The target was a bacterial ribulose-phosphate 3-epimerase.

Target sequence: MCADLSQLGKEIRRLEKGGCDLFHFDIMDGHFVPNLTFGPPVVASLRDKTNLPFDIHLMIENPENYLSQFIKAGGDIISLPVESCLHLNRAVSLIKDAGVKASVALSPATPLSSIEYILEDLDMVLLMTVNPGFVGQSFIPQVLPKIKRLREMLREKNLSLDIEVDGNINKRTAPAVISAGANILVGGTSSIFKSKRTGVEELRSQWELIPNTYHLTPKMSQEPRAKRLYRA

Starting binder sequence: SGSEEEIQEELFEMVDEMYEEMIEEIEEEAEEGDLDEEDVEDAKEFARRLYLHMRQTVRNGGFDNALTVLLMIKNGRLRIVINIFIFR

In silico complex, binder last:
Amino acid sequence: MCADLSQLGKEIRRLEKGGCDLFHFDIMDGHFVPNLTFGPPVVASLRDKTNLPFDIHLMIENPENYLSQFIKAGGDIISLPVESCLHLNRAVSLIKDAGVKASVALSPATPLSSIEYILEDLDMVLLMTVNPGFVGQSFIPQVLPKIKRLREMLREKNLSLDIEVDGNINKRTAPAVISAGANILVGGTSSIFKSKRTGVEELRSQWELIPNTYHLTPKMSQEPRAKRLYRA
Amino acid sequence: SGSEEEIQEELFEMVDEMYEEMIEEIEEEAEEGDLDEEDVEDAKEFARRLYLHMRQTVRNGGFDNALTVLLMIKNGRLRIVINIFIFR
């Protein structure tokens, strides 16, 4: 891992020039999930390679015990797994008090009622569309109505949080999650979108870097129609 | 009612415009050489599937959800994020 950090830093800078918006880091401890990745030192070593936000997805037990380390490492958004965070309100407060954006992550079976009373304190919600920490999984379509319901709940409460989805997001699944109300999509494949600057045909065999994205910003004039459809 | 029919019709028009602009942008990227033929086909299929999902939402009476999604796309709030994953 550490021997190739300079190459990862170069790839991060290349992807930033290609128009990437955020970098998402999967932090796995081998206990909450049956895989192990990396921790704060790797995140810290990459912080100076880009000005883009670092999106830290904690898949660890007792995540409260590691927040200061990931904040110091340069995390800009920290997603807490609801299922392993015993004192969720306290953990969210610690993140927000540090000036970092707070998020919670829900496994596919975890209901939205588990976060009903913390929504007003969050900047983002991550809805997993596969089970966290396992490889080769198929998209779980039962999460689609959960995405839709969350966006409805946010509208009812007059909240404007981002909804992030992660887990087999590609050209076949992205239209469905977008139309359901998700607006931050983790992953993807070059077959959905291709960076203008990606011509790299082979990366090191140990790394899968998904090239950047075609940004969907329609030029249509919607302001007058939107105001007519919504009441002040 | 008549007001709901008017809202539905306006939302259909907004969805149609979104689709037309997405296709136009994809074709502009192809002319600039930023997308190869396979990527153009994939991007157009993505746009078509999103279009169909959005029209179905409007047809089913999900007016608030459809408008929310259209505005998020228009305002550039739709982002695709790169997952950093290292095997060793």
């Amino acid at each position: 891992m550490c021997a190739d950090l300079s190459q990862l830093g170069k790839e991060i800078r290349r992807l930033e020039k290609g128009g990437c918006d955020l970098f998402h880091f999967d932090i796995m401890d081998g206990h909450f999930v049956p895989n192990l990745t990396f921790g704060p030192p790797v995140v810290a070593s990459l912080r100076d390679k880009t000005n883009l936000p670092f999106d830290i997805h904690l898949m660890i037990e007792n995540p409260e015990n590691y927040l200061s380390q990931f904040i110091k490492a340069g995390g800009d958004i920290i997603s807490l797994p609801v299922e392993s965070c015993l004192h969720l309100n306290r953990a969210v407060s610690l993140i927000k008090d540090a000036g970092v954006k707070a998020s919670v992550a829900l496994s596919p079976a975890t209901p939205l009622s588990s976060i009903e009373y913390i929504l007003e304190d969050l900047d983002m919600v991550l809805l997993m569309t596969v089970n966290p920490g396992f490889v080769g999984q198929s998209f779980i379509p039962q999460v689609l109505p959960k995405i839709k319901r969350l966006r409805e709940m946010l509208r009812e409460k007059n909240l404007s949080l981002d909804i992030e989805v992660d887990g087999n997001i590609n050209k076949r699944t992205a239209p469905a999650v977008i139309s359901a109300g998700a607006n931050i999509l983790v992953g993807g494949t070059s077959s959905i979108f291709k960076s203008k600057r990606t011509g790299v045909e082979e990366l090191r065999s140990q790394w899968e870097l998904i090239p950047n994205t075609y940004h969907l910003t329609p030029k249509m004039s919607q302001e007058p129609r939107a105001k007519r459809l919504y009441r002040a | 009612s008549g007001s709901e029919e008017e809202i539905q019709e306006e939302l259909f028009e907004m969805v149609d415009e979104m689709y037309e602009e997405m296709i136009e942008e994809i074709e502009e990227e192809a002319e600039e050489g930023d997308l190869d033929e396979e990527d153009v086909e994939d991007a157009k299929e993505f746009a078509r599937r999103l279009y169909l999902h959005m029209r179905q939402t409007v047809r089913n009476g999900g007016f608030d959800n459809a408008l929310t999604v259209l505005l998020m796309i228009k305002n550039g709030r739709l982002r695709i994020v790169i997952n950093i994953f290292i095997f060793r």

All structures and effects on binding described here came from computation rather than measurement.

The first mutant, H53V+V81A, was predicted to be advantageous and became the template. In the binder's second helix, H53 had lain against target P175, A176 and S179, and valine kept only S179. On the binder's strand, alanine gave up contacts with target F23, H24 and I184 but kept L22, V186 and the backbone hydrogen bonds to L185 and G187. The binder shifted, and its I80 gained a backbone bond to target L22. Smaller side chains may have let it settle better, though neither substitution was tested alone.

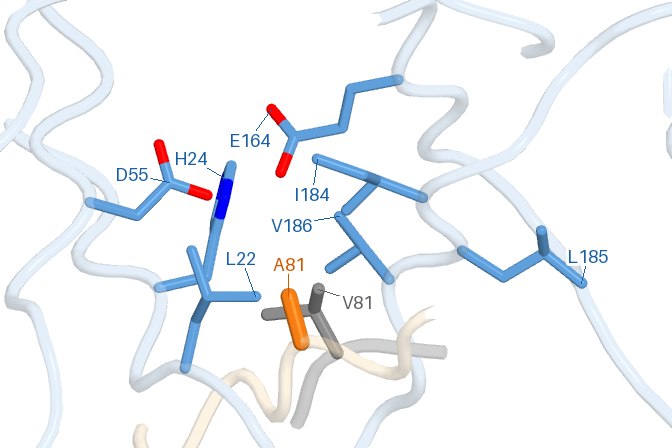
V81A near target L22, H24, I184 and V186, with the old side chain gray, the new one orange and target residues blue. Here and below, any dashes link polar atoms that lie close in one sampled model; the text counts only contacts that most of the models share.

R77K+A81V reduced predicted binding, and the template stayed. R77, in the loop before the binder's strand, had formed a salt bridge with target D162 and a hydrogen bond to the S160 backbone. Lysine kept only the main-chain bond to target N183, and binder R79 also lost its bridge to D162. Valine regained target H24 and I184 without rescuing the mutant. Arginine's reach, and not just its charge, may have mattered.

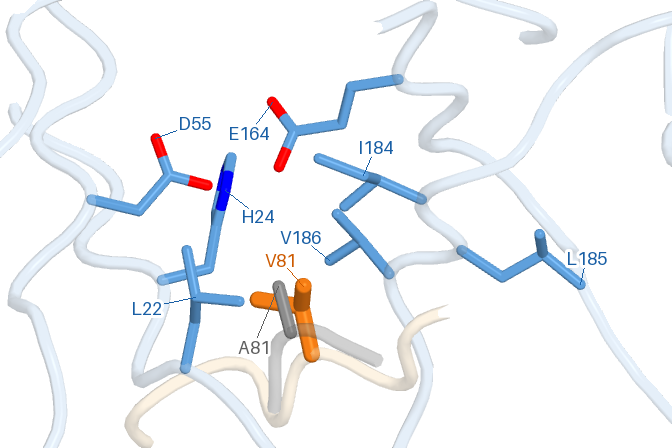
A81V beside target L22, H24, I184 and V186.

T68L+R79Q+I82F was predicted to be severely damaging and was dropped. No reliable complex emerged, leaving only the old contacts to interpret. Leucine could not replace the hydrogen bond from binder T68 to target R155, and glutamine lacked R79's charge for target D162. Phenylalanine may also have been too bulky where binder I82 had nestled against target L15, C20 and V200.

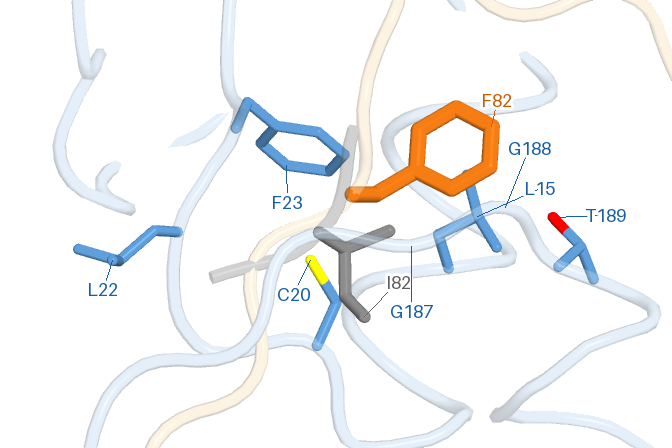
I82F near target L15, C20 and G187.

Predicted binding fell with D39R+A81K, which was not kept. Binder D39 had only grazed target R197, and arginine found no lasting partner. Lysine at 81 reached target E164 for a salt bridge, but lost V186 and the backbone bond to G187. In the shifted pose, binder I80 also lost its bonds to target D21 and L22. The new charge pair may not have repaid the weaker strand pairing.

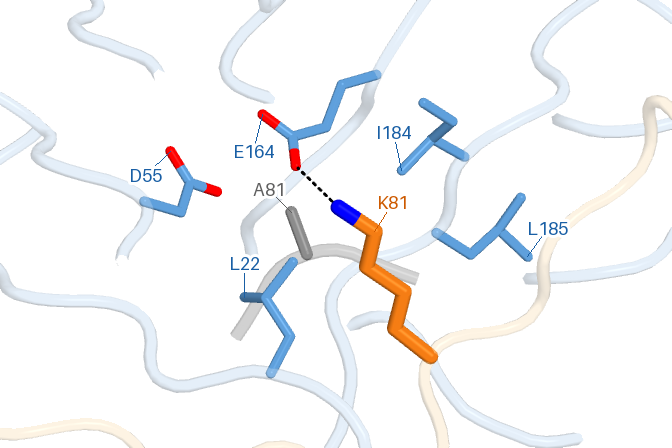
A81K near target L22, E164 and I184, with the old binder overlaid on the new pose.

D64Q+M72E+R77Q was predicted to be damaging, so the template remained. In the binder's third helix, Q64 added hydrogen bonds to target R155 and the A232 backbone, while E72 traded methionine's packing against target R151, G181 and N183 for a salt bridge with R151. Binder Q77 lost the links to target D162 and S160. The lost packing and arginine contacts plausibly outweighed the polar gains.

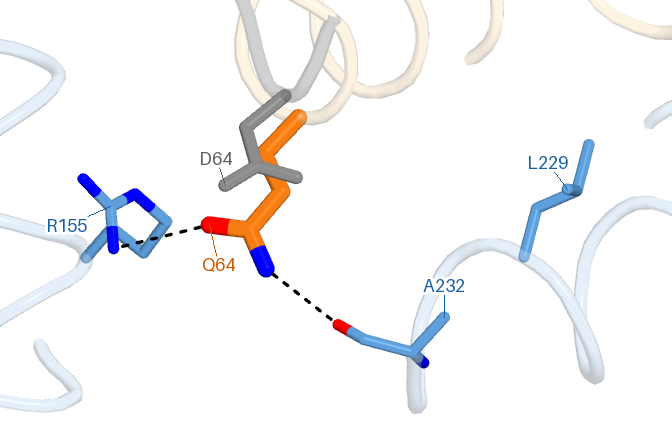
D64Q beside target R155, L229 and A232.

With R77L+A81G+N83Y, predicted binding was greatly reduced, and the mutant was discarded without a dependable pose. Leucine could not pair with target D162. Glycine removed the methyl group that had met target L22 and V186 and probably loosened the strand. Tyrosine put a large ring where binder N83 had hydrogen-bonded to target D26. Any of these could have contributed.

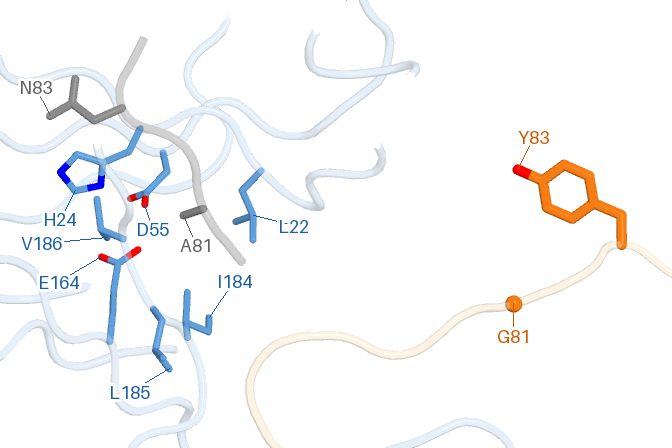
N83Y and A81G near target L22, H24 and V186, overlaid on the template's pose.

R77L+I82V was predicted to be highly damaging and was set aside. No trustworthy placement was found. Valine shortened the side chain facing target L15 and C20, but its effect could not be separated from the loss of binder R77. That arginine's replacement had accompanied a decline every time, consistent with a useful bridge to target D162.

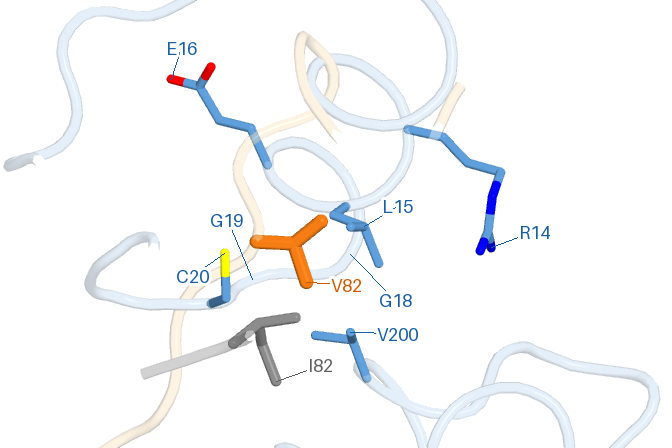
I82V near target L15, C20 and V200, overlaid on the template's pose.

D36H+L67P+N75L sharply reduced predicted binding and was not adopted. The complex could not be modelled with confidence. Binder D36 had paired with target R197, L67 had rested on target L229 and Y230, and N75 had only brushed target H215. Proline, lacking a backbone NH, may have disrupted the third helix, while histidine removed a complementary charge.

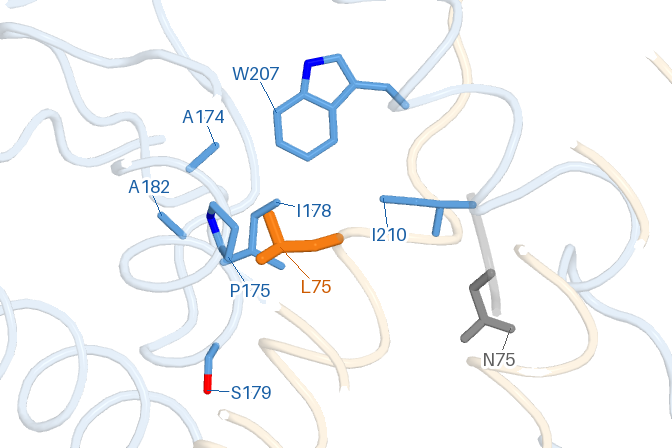
N75L near target P175, I178 and W207, overlaid on the template's pose.

M54Y+A81Y was predicted to be very damaging, and the template stood. Binder M54 had packed against target S179, and A81 against target L22 and V186. No convincing pose remained, perhaps because rigid aromatic rings crowded one or both sites.

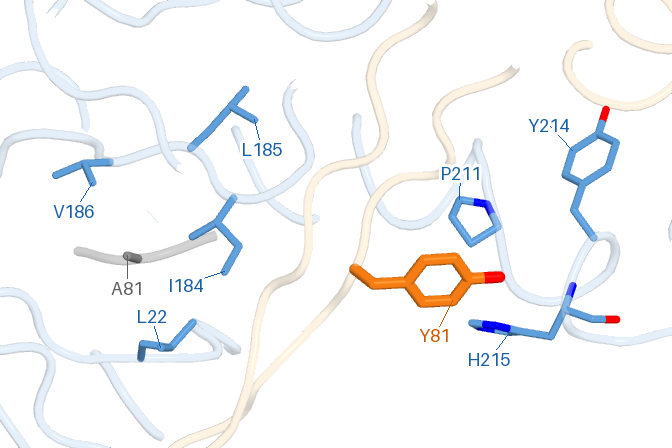
A81Y near target L22, I184 and V186, overlaid on the template's pose.

Predicted binding dropped steeply for E21D+G76Y, which was rejected and gave no credible complex. Aspartate shortened a first-helix side chain that had touched target Y214. Binder G76 had made a backbone hydrogen bond to target H215 from the loop ahead of the strand. Glycine permits turns that other residues resist, so tyrosine may have strained this loop.

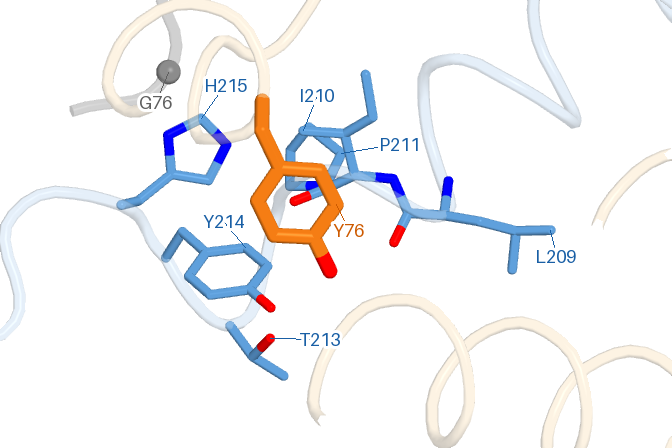
G76Y near target I210, Y214 and H215, overlaid on the template's pose.

K74I+R79N+A81Y was predicted to be strongly damaging and was abandoned. Binder K74 had contacted target Y214 and M220, and R79 had lain along target D21, L22 and I184 while pairing with D162. Without a reliable pose the cause stayed uncertain, although a second collapse with tyrosine at 81 suggested little room there.

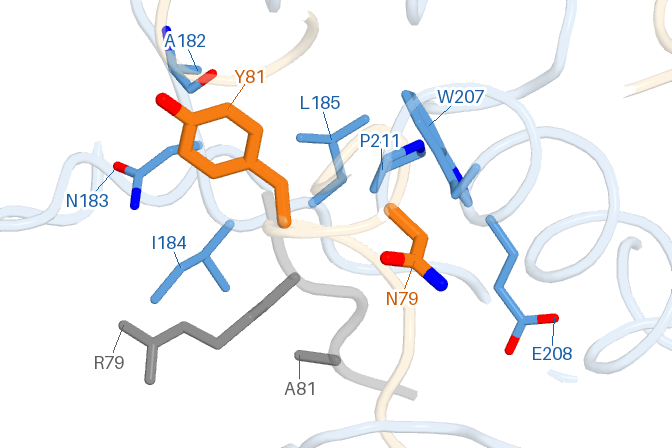
A81Y and R79N near target N183, I184 and L185, overlaid on the template's pose.

L78V+I82D improved predicted binding and became the template. Binder V78 kept target I178 and N183 and exchanged W207 for V200. D82 retained contact with target L15 and C20 and the backbone bonds to L22 and H24. The pose moved, bringing binder F46 onto target F193 but breaking the bridge from binder R79 to target D162, which thus appeared dispensable. The contacts did not readily explain a gain with aspartate in such nonpolar surroundings, and valine may have been responsible.

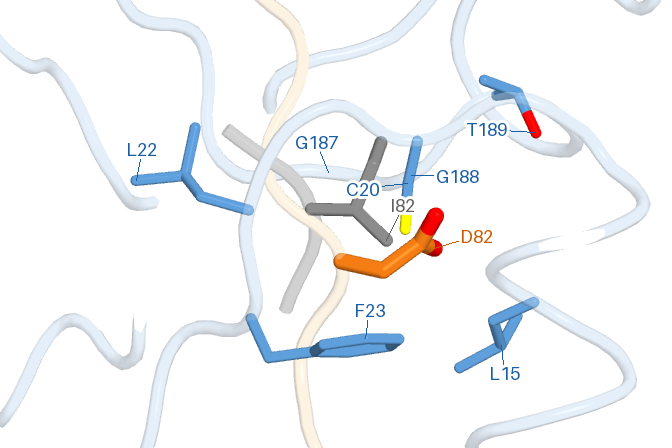
I82D near target L15, C20 and G188.

E29D+L50V was predicted to be severely damaging and was not retained. Binder E29 had hydrogen-bonded to target T198, whereas the shorter aspartate merely grazed S195. In the second helix, L50 had covered target P175 and I178, but valine reached only P175. The binder shifted and lost other contacts, including the bond from its T57 to target S179. Side-chain length probably mattered at one or both positions.

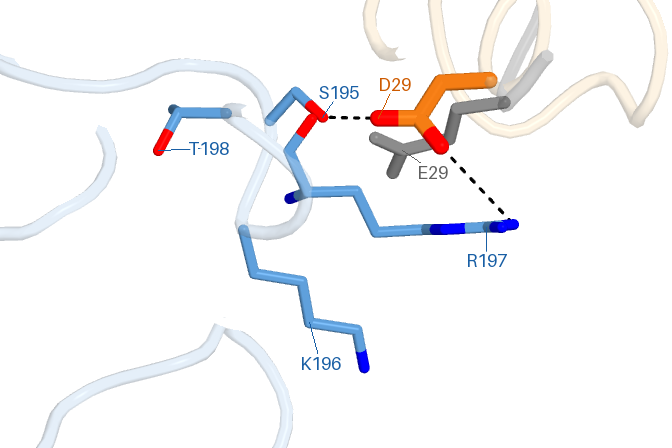
E29D near target S195, R197 and T198.

G62E+D82I+N83D was predicted to be advantageous and was carried forward as the template. Binder G62, in a loop, had had no steady partner, while glutamate formed a salt bridge with target K148. Isoleucine restored a hydrophobic side chain against target L15 and C20. Binder D83 gained a backbone bond to target G187 but sat near the like charges of D26 and D166. In the new pose, binder E10 also paired with target R225. The gains may have outweighed the repulsion, but no single substitution could be credited.

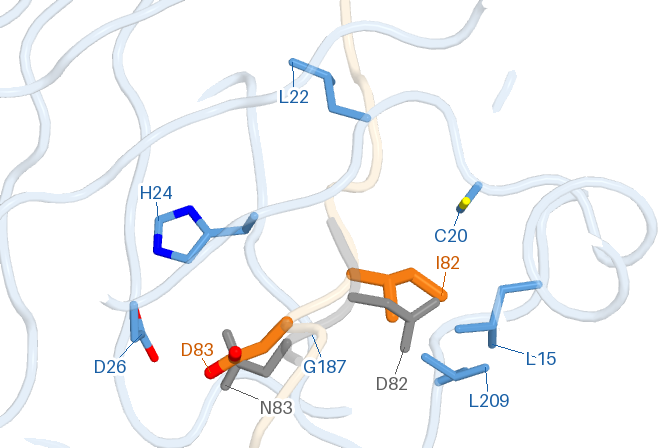
D82I and N83D near target L15, C20, D26 and G187.

E4D+K74E left predicted binding essentially unchanged, so the template was kept. Neither acid at binder position 4 held a target contact. K74 had only skimmed the target's tail, whereas glutamate touched P218 and Q222 and bonded to the Q222 backbone. Even new salt bridges from binder E10 and E17 to target R228 and R225 brought no clear benefit.

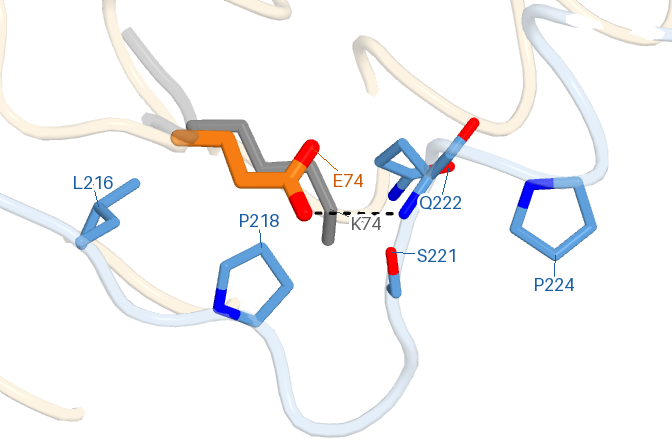
K74E beside target P218, Q222 and P224.

K74E+F87S was predicted to be tolerated, with no gain to displace the template. This time E74 lay against target M220 in a shifted pose. Binder F87 had made only glancing contact with target M1, L36 and T37, and serine made a main-chain bond to target S191. Both binder positions appeared peripheral.

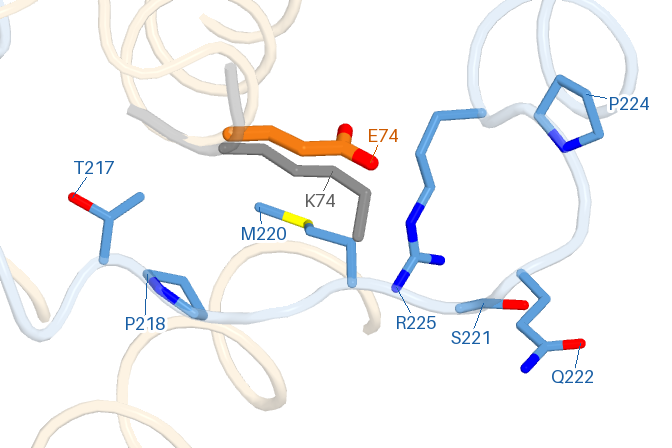
K74E beside target P218, M220 and Q222.

Predicted binding was much reduced by R49H+V69L+K74F, and the template stayed. Binder H49 kept target P175 but lost R172. L69 kept target S179 and exchanged I178 for G181, while F74 settled against target L216 and Q222. Binder F46 also lost target I210, and binder M72 lost target G181. Disturbed helix packing around target I178 was a plausible cause, though the substitutions were not separated.

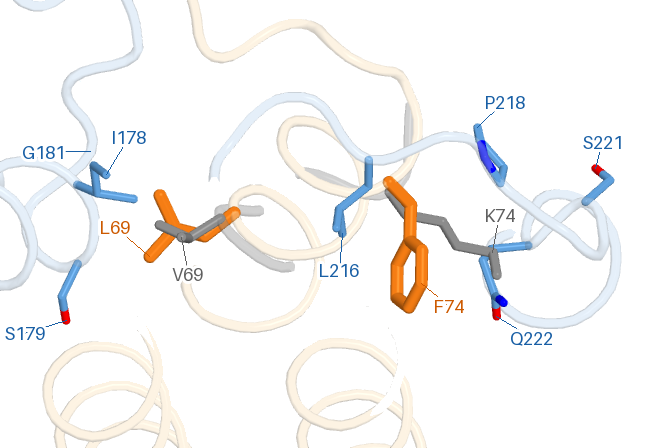
K74F and V69L near target I178, S179, L216 and Q222.

The best design overall was the template produced by G62E+D82I+N83D. It differed from the start by H53V+G62E+L78V+V81A+N83D, with I82 restored. Its predicted binding was far better than the starting binder's, and its interface was modelled with confidence.

Final binder sequence: SGSEEEIQEELFEMVDEMYEEMIEEIEEEAEEGDLDEEDVEDAKEFARRLYLVMRQTVRNGEFDNALTVLLMIKNGRVRIAIDIFIFR

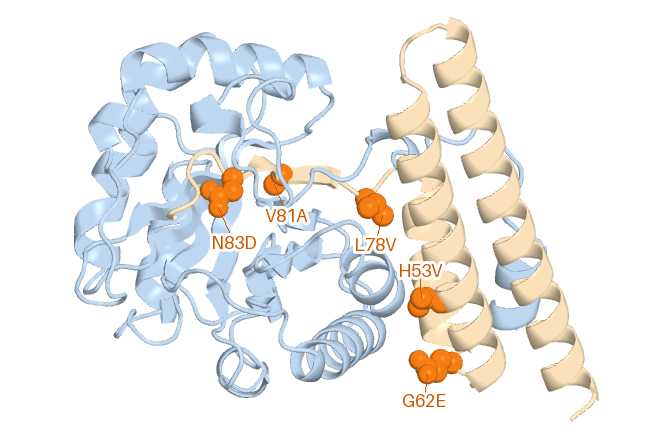
The whole final complex, with the target pale blue, the binder pale orange and side chains differing from the start as orange spheres.

The predictions favored a binder whose strand, at positions 79 to 83 and continuing into I84, paired through its backbone with target D21, L22, H24, N183, L185 and G187. Alanine suited binder position 81. Isoleucine at 82 fitted target L15 and C20, although aspartate also appeared in an improved mutant. Nonpolar binder residues F46, L50, V53, V69 and V78 covered target P175, I178 and S179, with M72 against R151 and G181, while I7, L11 and L67 met the target's tail. Around these, the favored design paired binder R77 with target D162, E62 with K148, D42 with K171 and E10 with R225, and its T68 hydrogen-bonded to target R155.

The predictions disfavored mutants that replaced binder R77 or G76, put glycine, lysine or tyrosine at 81 or phenylalanine at 82, placed proline in the third helix, or resized L50 or V69. These cautions all came from combined substitutions. Binder positions 4 and 87 accepted the changes tried, and 74 accepted glutamate, but extra salt bridges alone did not ensure better predicted binding.